User: The target is a bacterial NAD-dependent epimerase/dehydratase family protein.

Target sequence: MENTLYLLTGAAGFLGSNVSRSLIAQNKKVRTLVLKGDPMKKHVPKEAEIVDGDLLDTNSLEVFFSVPENTEIIVLHCASMVTVSPDLTPKLRAINVEGTRNVINKCVEHKVKKLVYVSSTGAIPELPKGQAITEPASFDPDLVVGGYSKTKAEATQLVLDAIAAKKSTRQLCILAEFADQTTMETDTSLIL

Starting minibinder: SPADILYRILARIFQAVHIRLLLVALQRDPDDGEDGERDFKEIEELIRELRKLITMMRSARQDQ

Predicted starting complex, target first:
Amino acid sequence: MENTLYLLTGAAGFLGSNVSRSLIAQNKKVRTLVLKGDPMKKHVPKEAEIVDGDLLDTNSLEVFFSVPENTEIIVLHCASMVTVSPDLTPKLRAINVEGTRNVINKCVEHKVKKLVYVSSTGAIPELPKGQAITEPASFDPDLVVGGYSKTKAEATQLVLDAIAAKKSTRQLCILAEFADQTTMETDTSLIL
Amino acid sequence: SPADILYRILARIFQAVHIRLLLVALQRDPDDGEDGERDFKEIEELIRELRKLITMMRSARQDQ
Repeated sequence: MENTLYLLTGAAGFLGSNVSRSLIAQNKKVRTLVLKGDPMKKHVPKEAEIVDGDLLDTNSLEVFFSVPENTEIIVLHCASMVTVSPDLTPKLRAINVEGTRNVINKCVEHKVKKLVYVSSTGAIPELPKGQAITEPASFDPDLVVGGYSKTKAEATQLVLDAIAAKKSTRQLCILAEFADQTTMETDTSLIL
Repeated sequence: SPADILYRILARIFQAVHIRLLLVALQRDPDDGEDGERDFKEIEELIRELRKLITMMRSARQDQ
């Protein structure tokens, strides 16, 4: 009999906090990674275990991924830096790309059962007006506009590359889900 | 405006469906058989259709 622990990054954000609350309402065990000093930590359900950590601090990630024996791990990676600035800064790329690489590497190292990654519609190249938007088979940062969108395209490709490499784990399921960039641009929040 | 209200309603519906998709993705087991796979695909299709509608409405608002 396996015990399942859900590991969530970005649990202080809108999607992560709502997913955390729903899992807790089902009596699931939830651990969250939250940046030390984050004022939005108050949105994390009190029943969730909080690990202070940073996607760019691999020692803090090791603590986050450390579980008792016979523990099944399922990961939701929602954490990213969001900005409307067009600039592709080193910090933006580090958090969104290198942070995601670090999560993927820990998932492989700890043989997690499943990784669900929240991508972005901004990673999809814009098409001429009148053409239907389709999910591309690959993601190229040179085909999208803006620093944020470029980092999400690169990070999404890292996830796809990990799937193609068929990482050696008991089961690694990597899902590239498109985050709603439109919702962030409209500053829309769902209050539950 | 009525168009702004409709856009906000659709965005909230999209957010709620997106949260549901993430929960299904996290909790589905490939061994649950075809019913689990069908439910997941139906939610994905709904999200794609909602995203198309929201994108269309945003473009129409910006063209005014």

All structures and outcomes here are computed, so experiments could show something different.

The first candidate is Thr55→Met, at a binder position in helix 2 with no steady target contact. How does it do?

Advisor: It ranks level with the starting design, which stays. Met55 only grazes target Thr182 and Thr183, probably burying too little surface to matter.

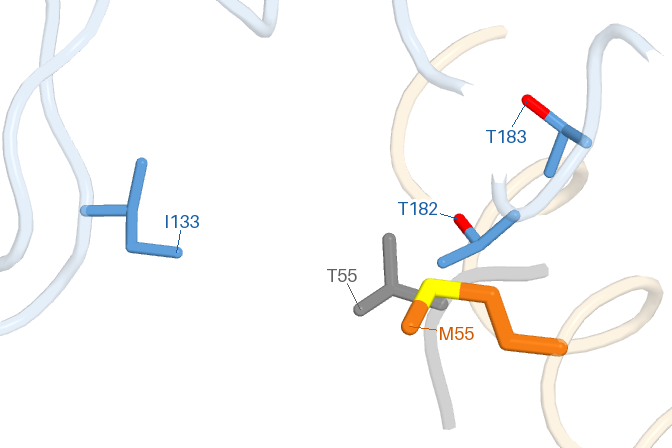
Thr55→Met near target Ile133, Thr182 and Thr183, with the old side chain gray, the new one orange and target residues blue. Each close-up shows one of several predicted models, with close polar atoms joined by dashes; the text goes by what most predictions agree on, which may be fewer bonds.

User: What about Pro30→Ala, in the binder's loop? The proline brushes target Gln171.

Advisor: Predicted binding is about the same, so proline stays. Alanine brushes Gln171 too. A salt bridge appears between binder Arg58 and target Asp180, without evident benefit.

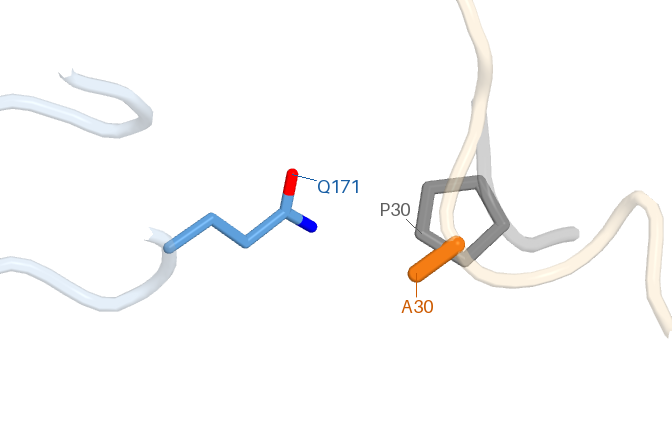
Pro30→Ala beside target Gln171.

User: And Asp63→Leu? This aspartate, at the end of helix 2, has no regular target partner.

Advisor: The ranking hardly moves, and the change is dropped. Leucine finds no partner either, so its hydrophobic surface likely goes unused.

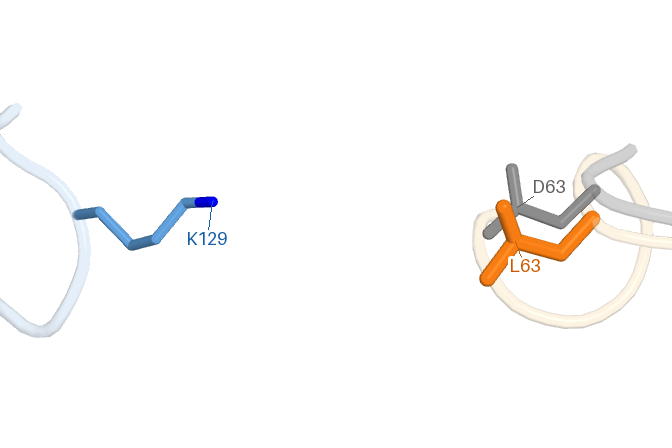
Asp63→Leu near target Lys129.

User: Binder Val24, in helix 1, makes no lasting target contact. What does Val24→Pro do?

Advisor: It scores far below the start, so valine stays. The binder cannot be placed reliably on the target. Proline lacks the backbone NH needed for helical hydrogen bonding and may distort helix 1.

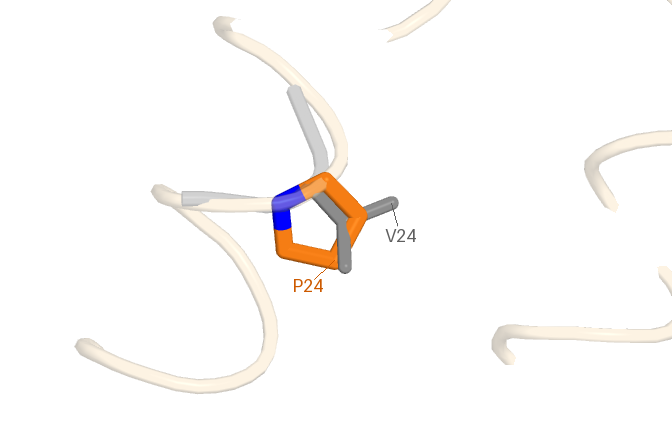
Val24→Pro, with no target residue close enough to draw.

User: Next is Leu26→Asp in helix 1. The leucine rests against target Leu76 and Val116, and its backbone hydrogen-bonds to Lys114.

Advisor: Predicted affinity decreases sharply, and leucine is kept. No dependable binding arrangement emerges, plausibly because a charged carboxylate is costly to bury against these hydrophobic strand residues.

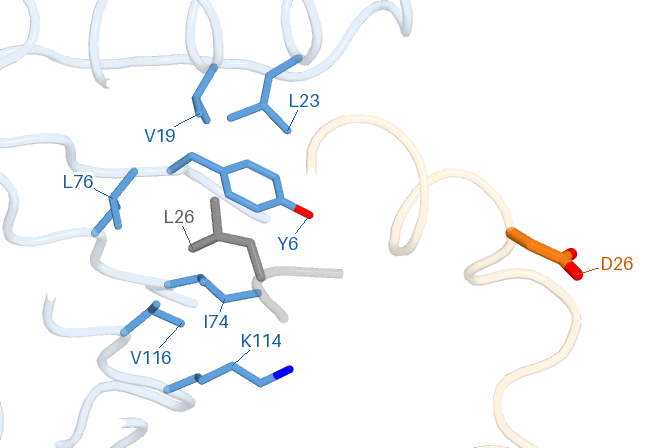
Leu26→Asp laid onto the earlier design's pose, near target Tyr6, Leu76, Lys114 and Val116.

User: How about Ile47→Lys in helix 2, where isoleucine has no steady target contact?

Advisor: This is a large predicted gain and becomes the best design so far. Lys47 forms a salt bridge with target Glu135, and the binder shifts. Its Asp29 now pairs with target Lys113, while its Arg51 and Ile54 meet target Thr134 and Thr121, respectively. The complementary charge probably helps seat helix 2.

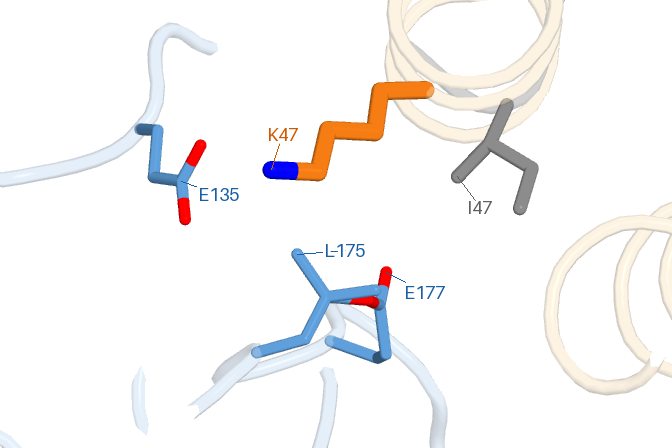
Ile47→Lys near target Glu135, Leu175 and Glu177, with the old binder laid onto the new pose.

User: With Lys47 in place, what does Ser59→Thr do? This helix 2 serine skims target Lys129 and Gly130.

Advisor: It scores about the same, so serine remains. Threonine skims only Gly130, and its extra methyl group seems to find little to cover.

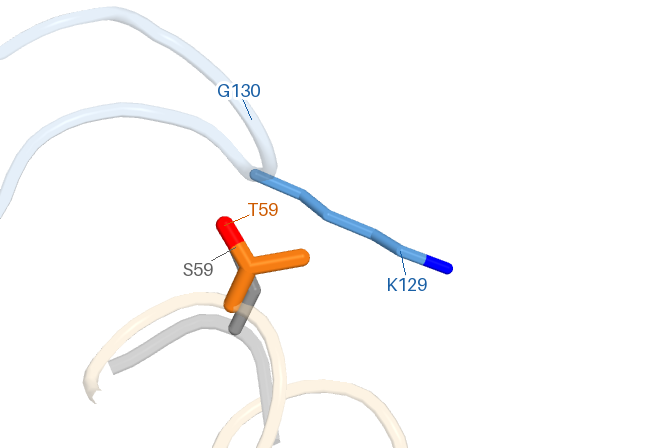
Ser59→Thr beside target Lys129 and Gly130.

User: Consider Gln15→Ile with Leu22→Trp, both in helix 1. The glutamine lies against target Phe14, and the leucine against target Leu15, Val19 and Val118.

Advisor: Predicted binding is much weaker, and neither is kept. The new residues retain those partners, but the binder moves. Its Ile15 and Ala11 reach target Ile191 and Leu190, while its Ile19, Leu23 and Gln27 lose target Phe14, Val19 and Leu23, respectively. Bulky tryptophan may displace the helix, though either change could be responsible.

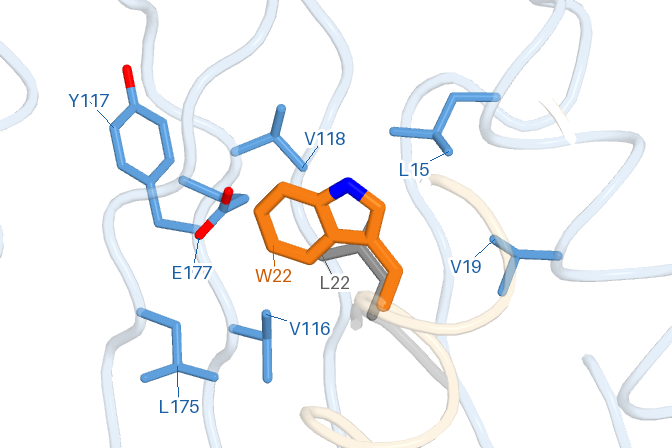
Leu22→Trp among target Leu15, Val19, Val116 and Val118.

User: What happens with His18→Leu? This helix 1 histidine sits against target Leu15.

Advisor: The candidate ranks better, so Leu18 joins Lys47 in the best design so far. Leucine still touches target Leu15, while binder Leu22 loses that contact. A nonpolar side chain may suit this particular setting, but the contacts do not explain the gain.

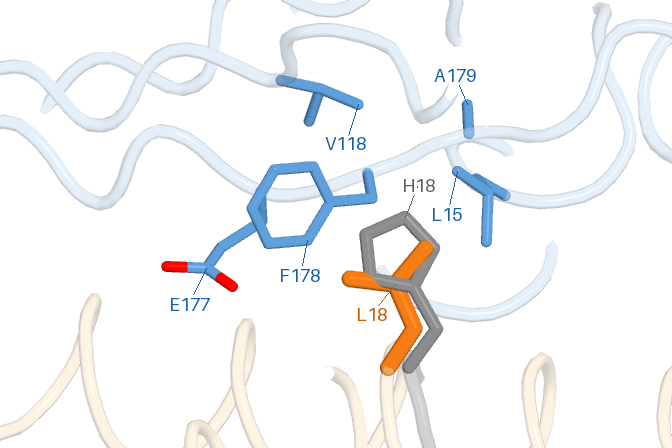
His18→Leu near target Leu15, Val118 and Phe178.

User: And Leu26→Glu with Arg61→Gln? The leucine covers target Leu76 and Val116, while the arginine, in helix 2, has no regular target partner.

Advisor: The pair brings a large predicted loss and is discarded. The binder's placement becomes uncertain. The changes are not separated here, but the Asp26 result suggests that negative charge on this hydrophobic patch is again the trouble.

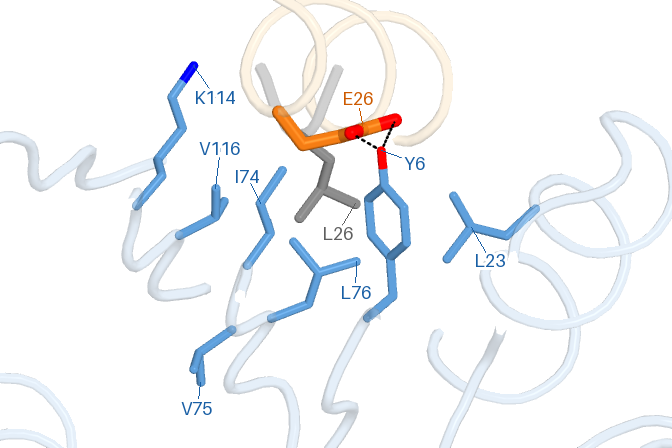
Leu26→Glu near target Tyr6, Leu76, Lys114 and Val116.

User: Binder Arg51, in helix 2, lies along target Ile133 and Thr134 and forms a salt bridge with Glu135. How does Arg51→Tyr fare?

Advisor: It roughly ties with the best design so far and is not adopted. Tyrosine spreads over target Ile124, Ile133, Thr134, Glu135, Pro136 and Phe178. The broader packing may merely repay the lost salt bridge.

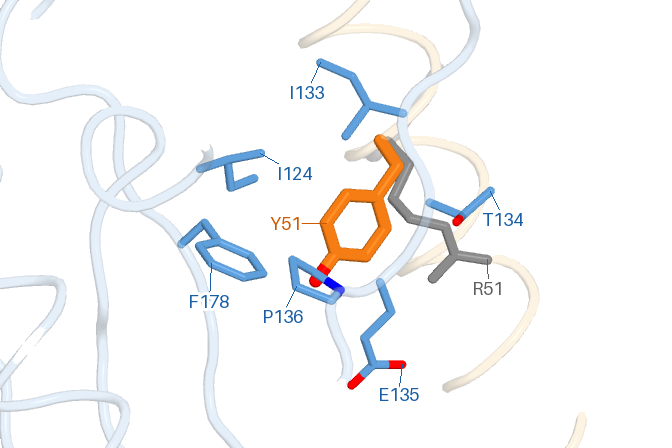
Arg51→Tyr beside target Ile124, Ile133 through Pro136, and Phe178.

User: What if Arg51→Tyr comes with Arg28→Tyr? Arg28, in the binder's loop, hydrogen-bonds to target Lys114 through its backbone.

Advisor: Predicted affinity increases, and both changes carry forward. Tyr28 keeps the backbone bond, and Tyr51 covers target Ile124 and Ile133 through Pro136. Binder Phe14, Leu18 and Leu26 gain target Ala179, Phe178 and Tyr6, respectively, while binder Gln27 loses target Leu23.

Since Tyr51 alone makes little difference, Tyr28 appears to help, at least alongside it. Perhaps removing a positive charge near target Lys113 and Lys114 eases repulsion.

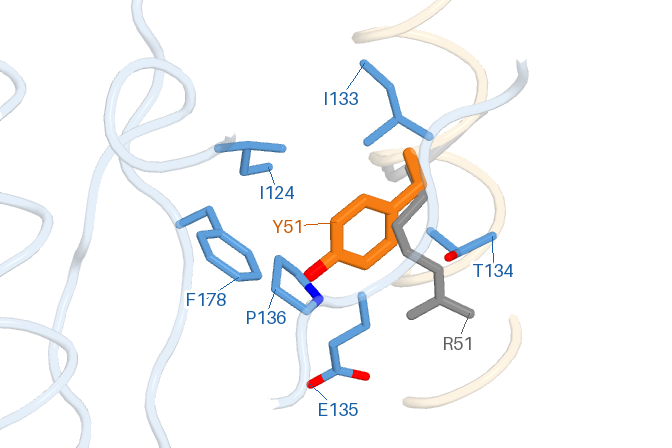
Arg51→Tyr in the paired change, near target Ile124, Ile133, Glu135 and Pro136.

User: Now take Leu22→Val with Lys47→Arg. The leucine touches target Val19 and Val118, and the lysine pairs with target Glu135.

Advisor: Predicted binding holds steady, and neither is adopted. Valine meets target Leu15, Val19 and Leu76, and arginine preserves the salt bridge. Binder Ala25 gains target Val116, while binder Leu18 loses target Phe178. Both changes conserve side-chain character, which likely explains the tolerance.

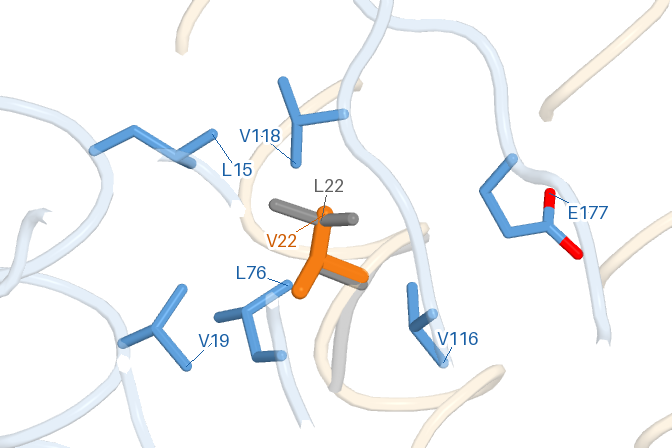
Leu22→Val among target Leu15, Val19, Leu76 and Val118.

User: What about Ala25→Leu in helix 1? The alanine's backbone hydrogen-bonds to target Lys114.

Advisor: There is no clear difference, so alanine stays. Leucine keeps the bond and reaches target Val116, but binder Asp29 loses its salt bridge to target Lys113. These effects may cancel.

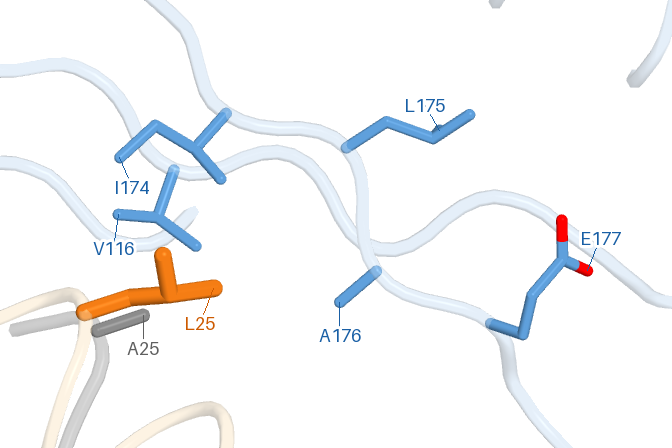
Ala25→Leu near target Val116, Ile174 and Leu175.

User: Binder Leu18 now contacts target Leu15 and Phe178. What does the reversal, Leu18→His, do?

Advisor: It ranks about equal, and Leu18 stays. Histidine touches target Leu15 and Ala176. Binder Ala25 gains target Val116, while binder Ile19 loses target Leu15. Leucine's earlier advantage therefore seems to depend on the rest of the design.

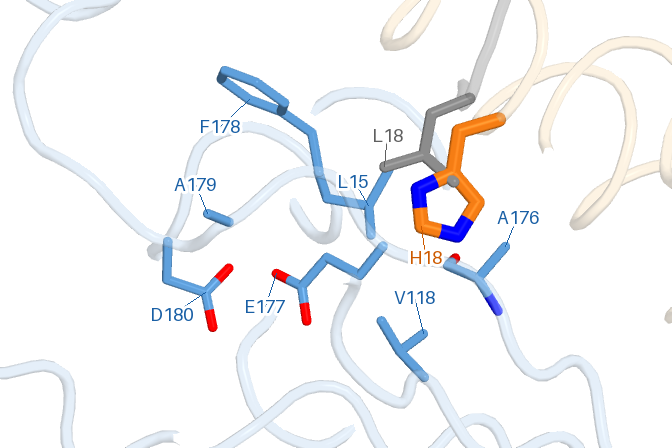
Leu18→His near target Leu15, Ala176 and Phe178.

User: How does Lys47→Arg do alone, replacing the lysine paired with target Glu135?

Advisor: Predicted affinity is essentially unchanged, so lysine remains. Arginine makes the same bridge, although binder Leu26 and Tyr51 lose target Tyr6 and Pro136, respectively. Positive charge appears to matter more here than exact shape.

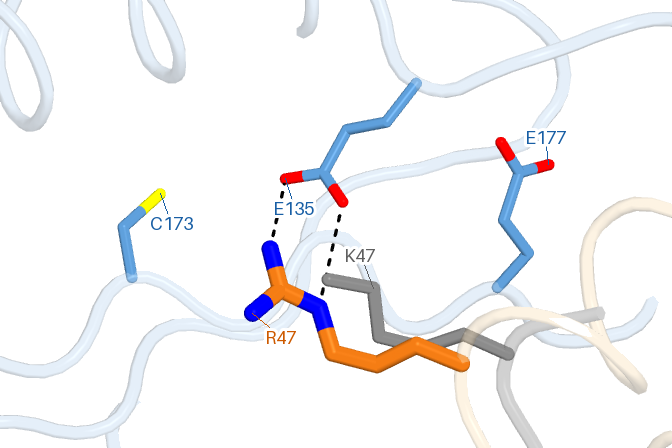
Lys47→Arg near target Glu135, Cys173 and Glu177.

User: And Phe14→Lys in binder helix 1? The ring rests on target Thr121, Ala179 and Asp180.

Advisor: It scores on a par with the best design so far, which keeps phenylalanine. Lysine makes only glancing contact with those residues and target Phe178, suggesting that the ring's packing is dispensable.

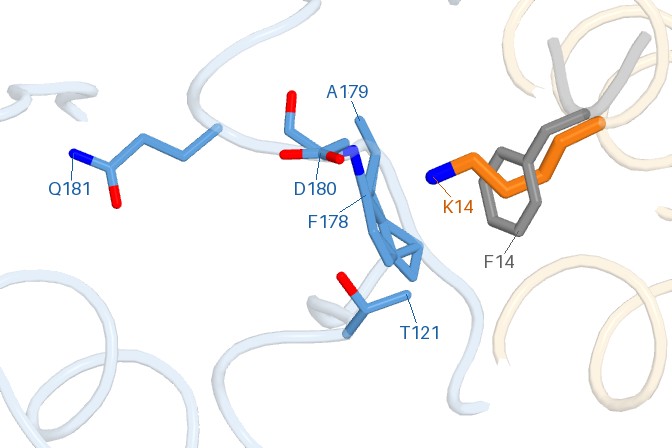
Phe14→Lys near target Thr121, Phe178, Ala179 and Asp180.

User: Which design is best overall?

Advisor: The one carrying His18→Leu, Arg28→Tyr, Ile47→Lys and Arg51→Tyr. It ranks far better than the start, and its interface is predicted with confidence.

Its sequence: SPADILYRILARIFQAVLIRLLLVALQYDPDDGEDGERDFKEIEELKRELYKLITMMRSARQDQ

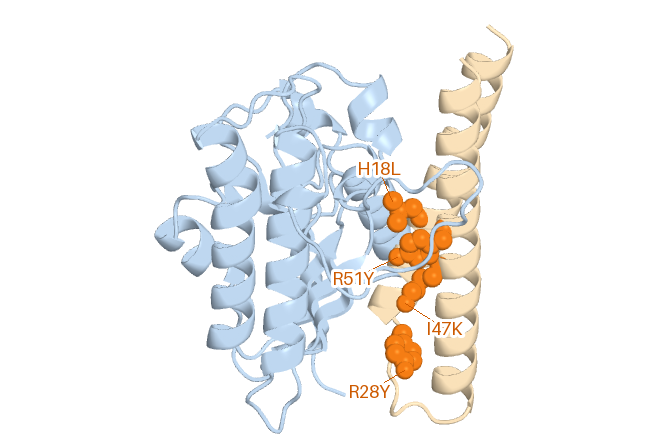
The whole complex, with the target pale blue, the binder pale orange and side chains that differ from the start as orange spheres.

User: What does this target want from a binder?

Advisor: The predictions favor a hydrophobic face on helix 1. Binder Ile19, Leu22 and Leu23 meet the target helix spanning Phe14 to Leu23, while binder Leu26 covers target Tyr6, Leu76 and Val116. Position 22 accepts leucine or valine, and leucine at 18 helps in only one setting. Nearby, the binder's backbone hydrogen-bonds to target Lys114, and its Asp29 pairs with target Lys113.

On helix 2, they favor lysine or arginine at 47, facing target Glu135. Binder Tyr51, Ile54 and Arg58 lie against the target surface around Ile133, with Tyr51 favored when accompanied by Tyr28.

They argue against proline within helix 1, acidic residues at 26, and Ile15 combined with Trp22. The changes tried at binder positions 14, 25, 30, 55, 59 and 63 offer no predicted gain.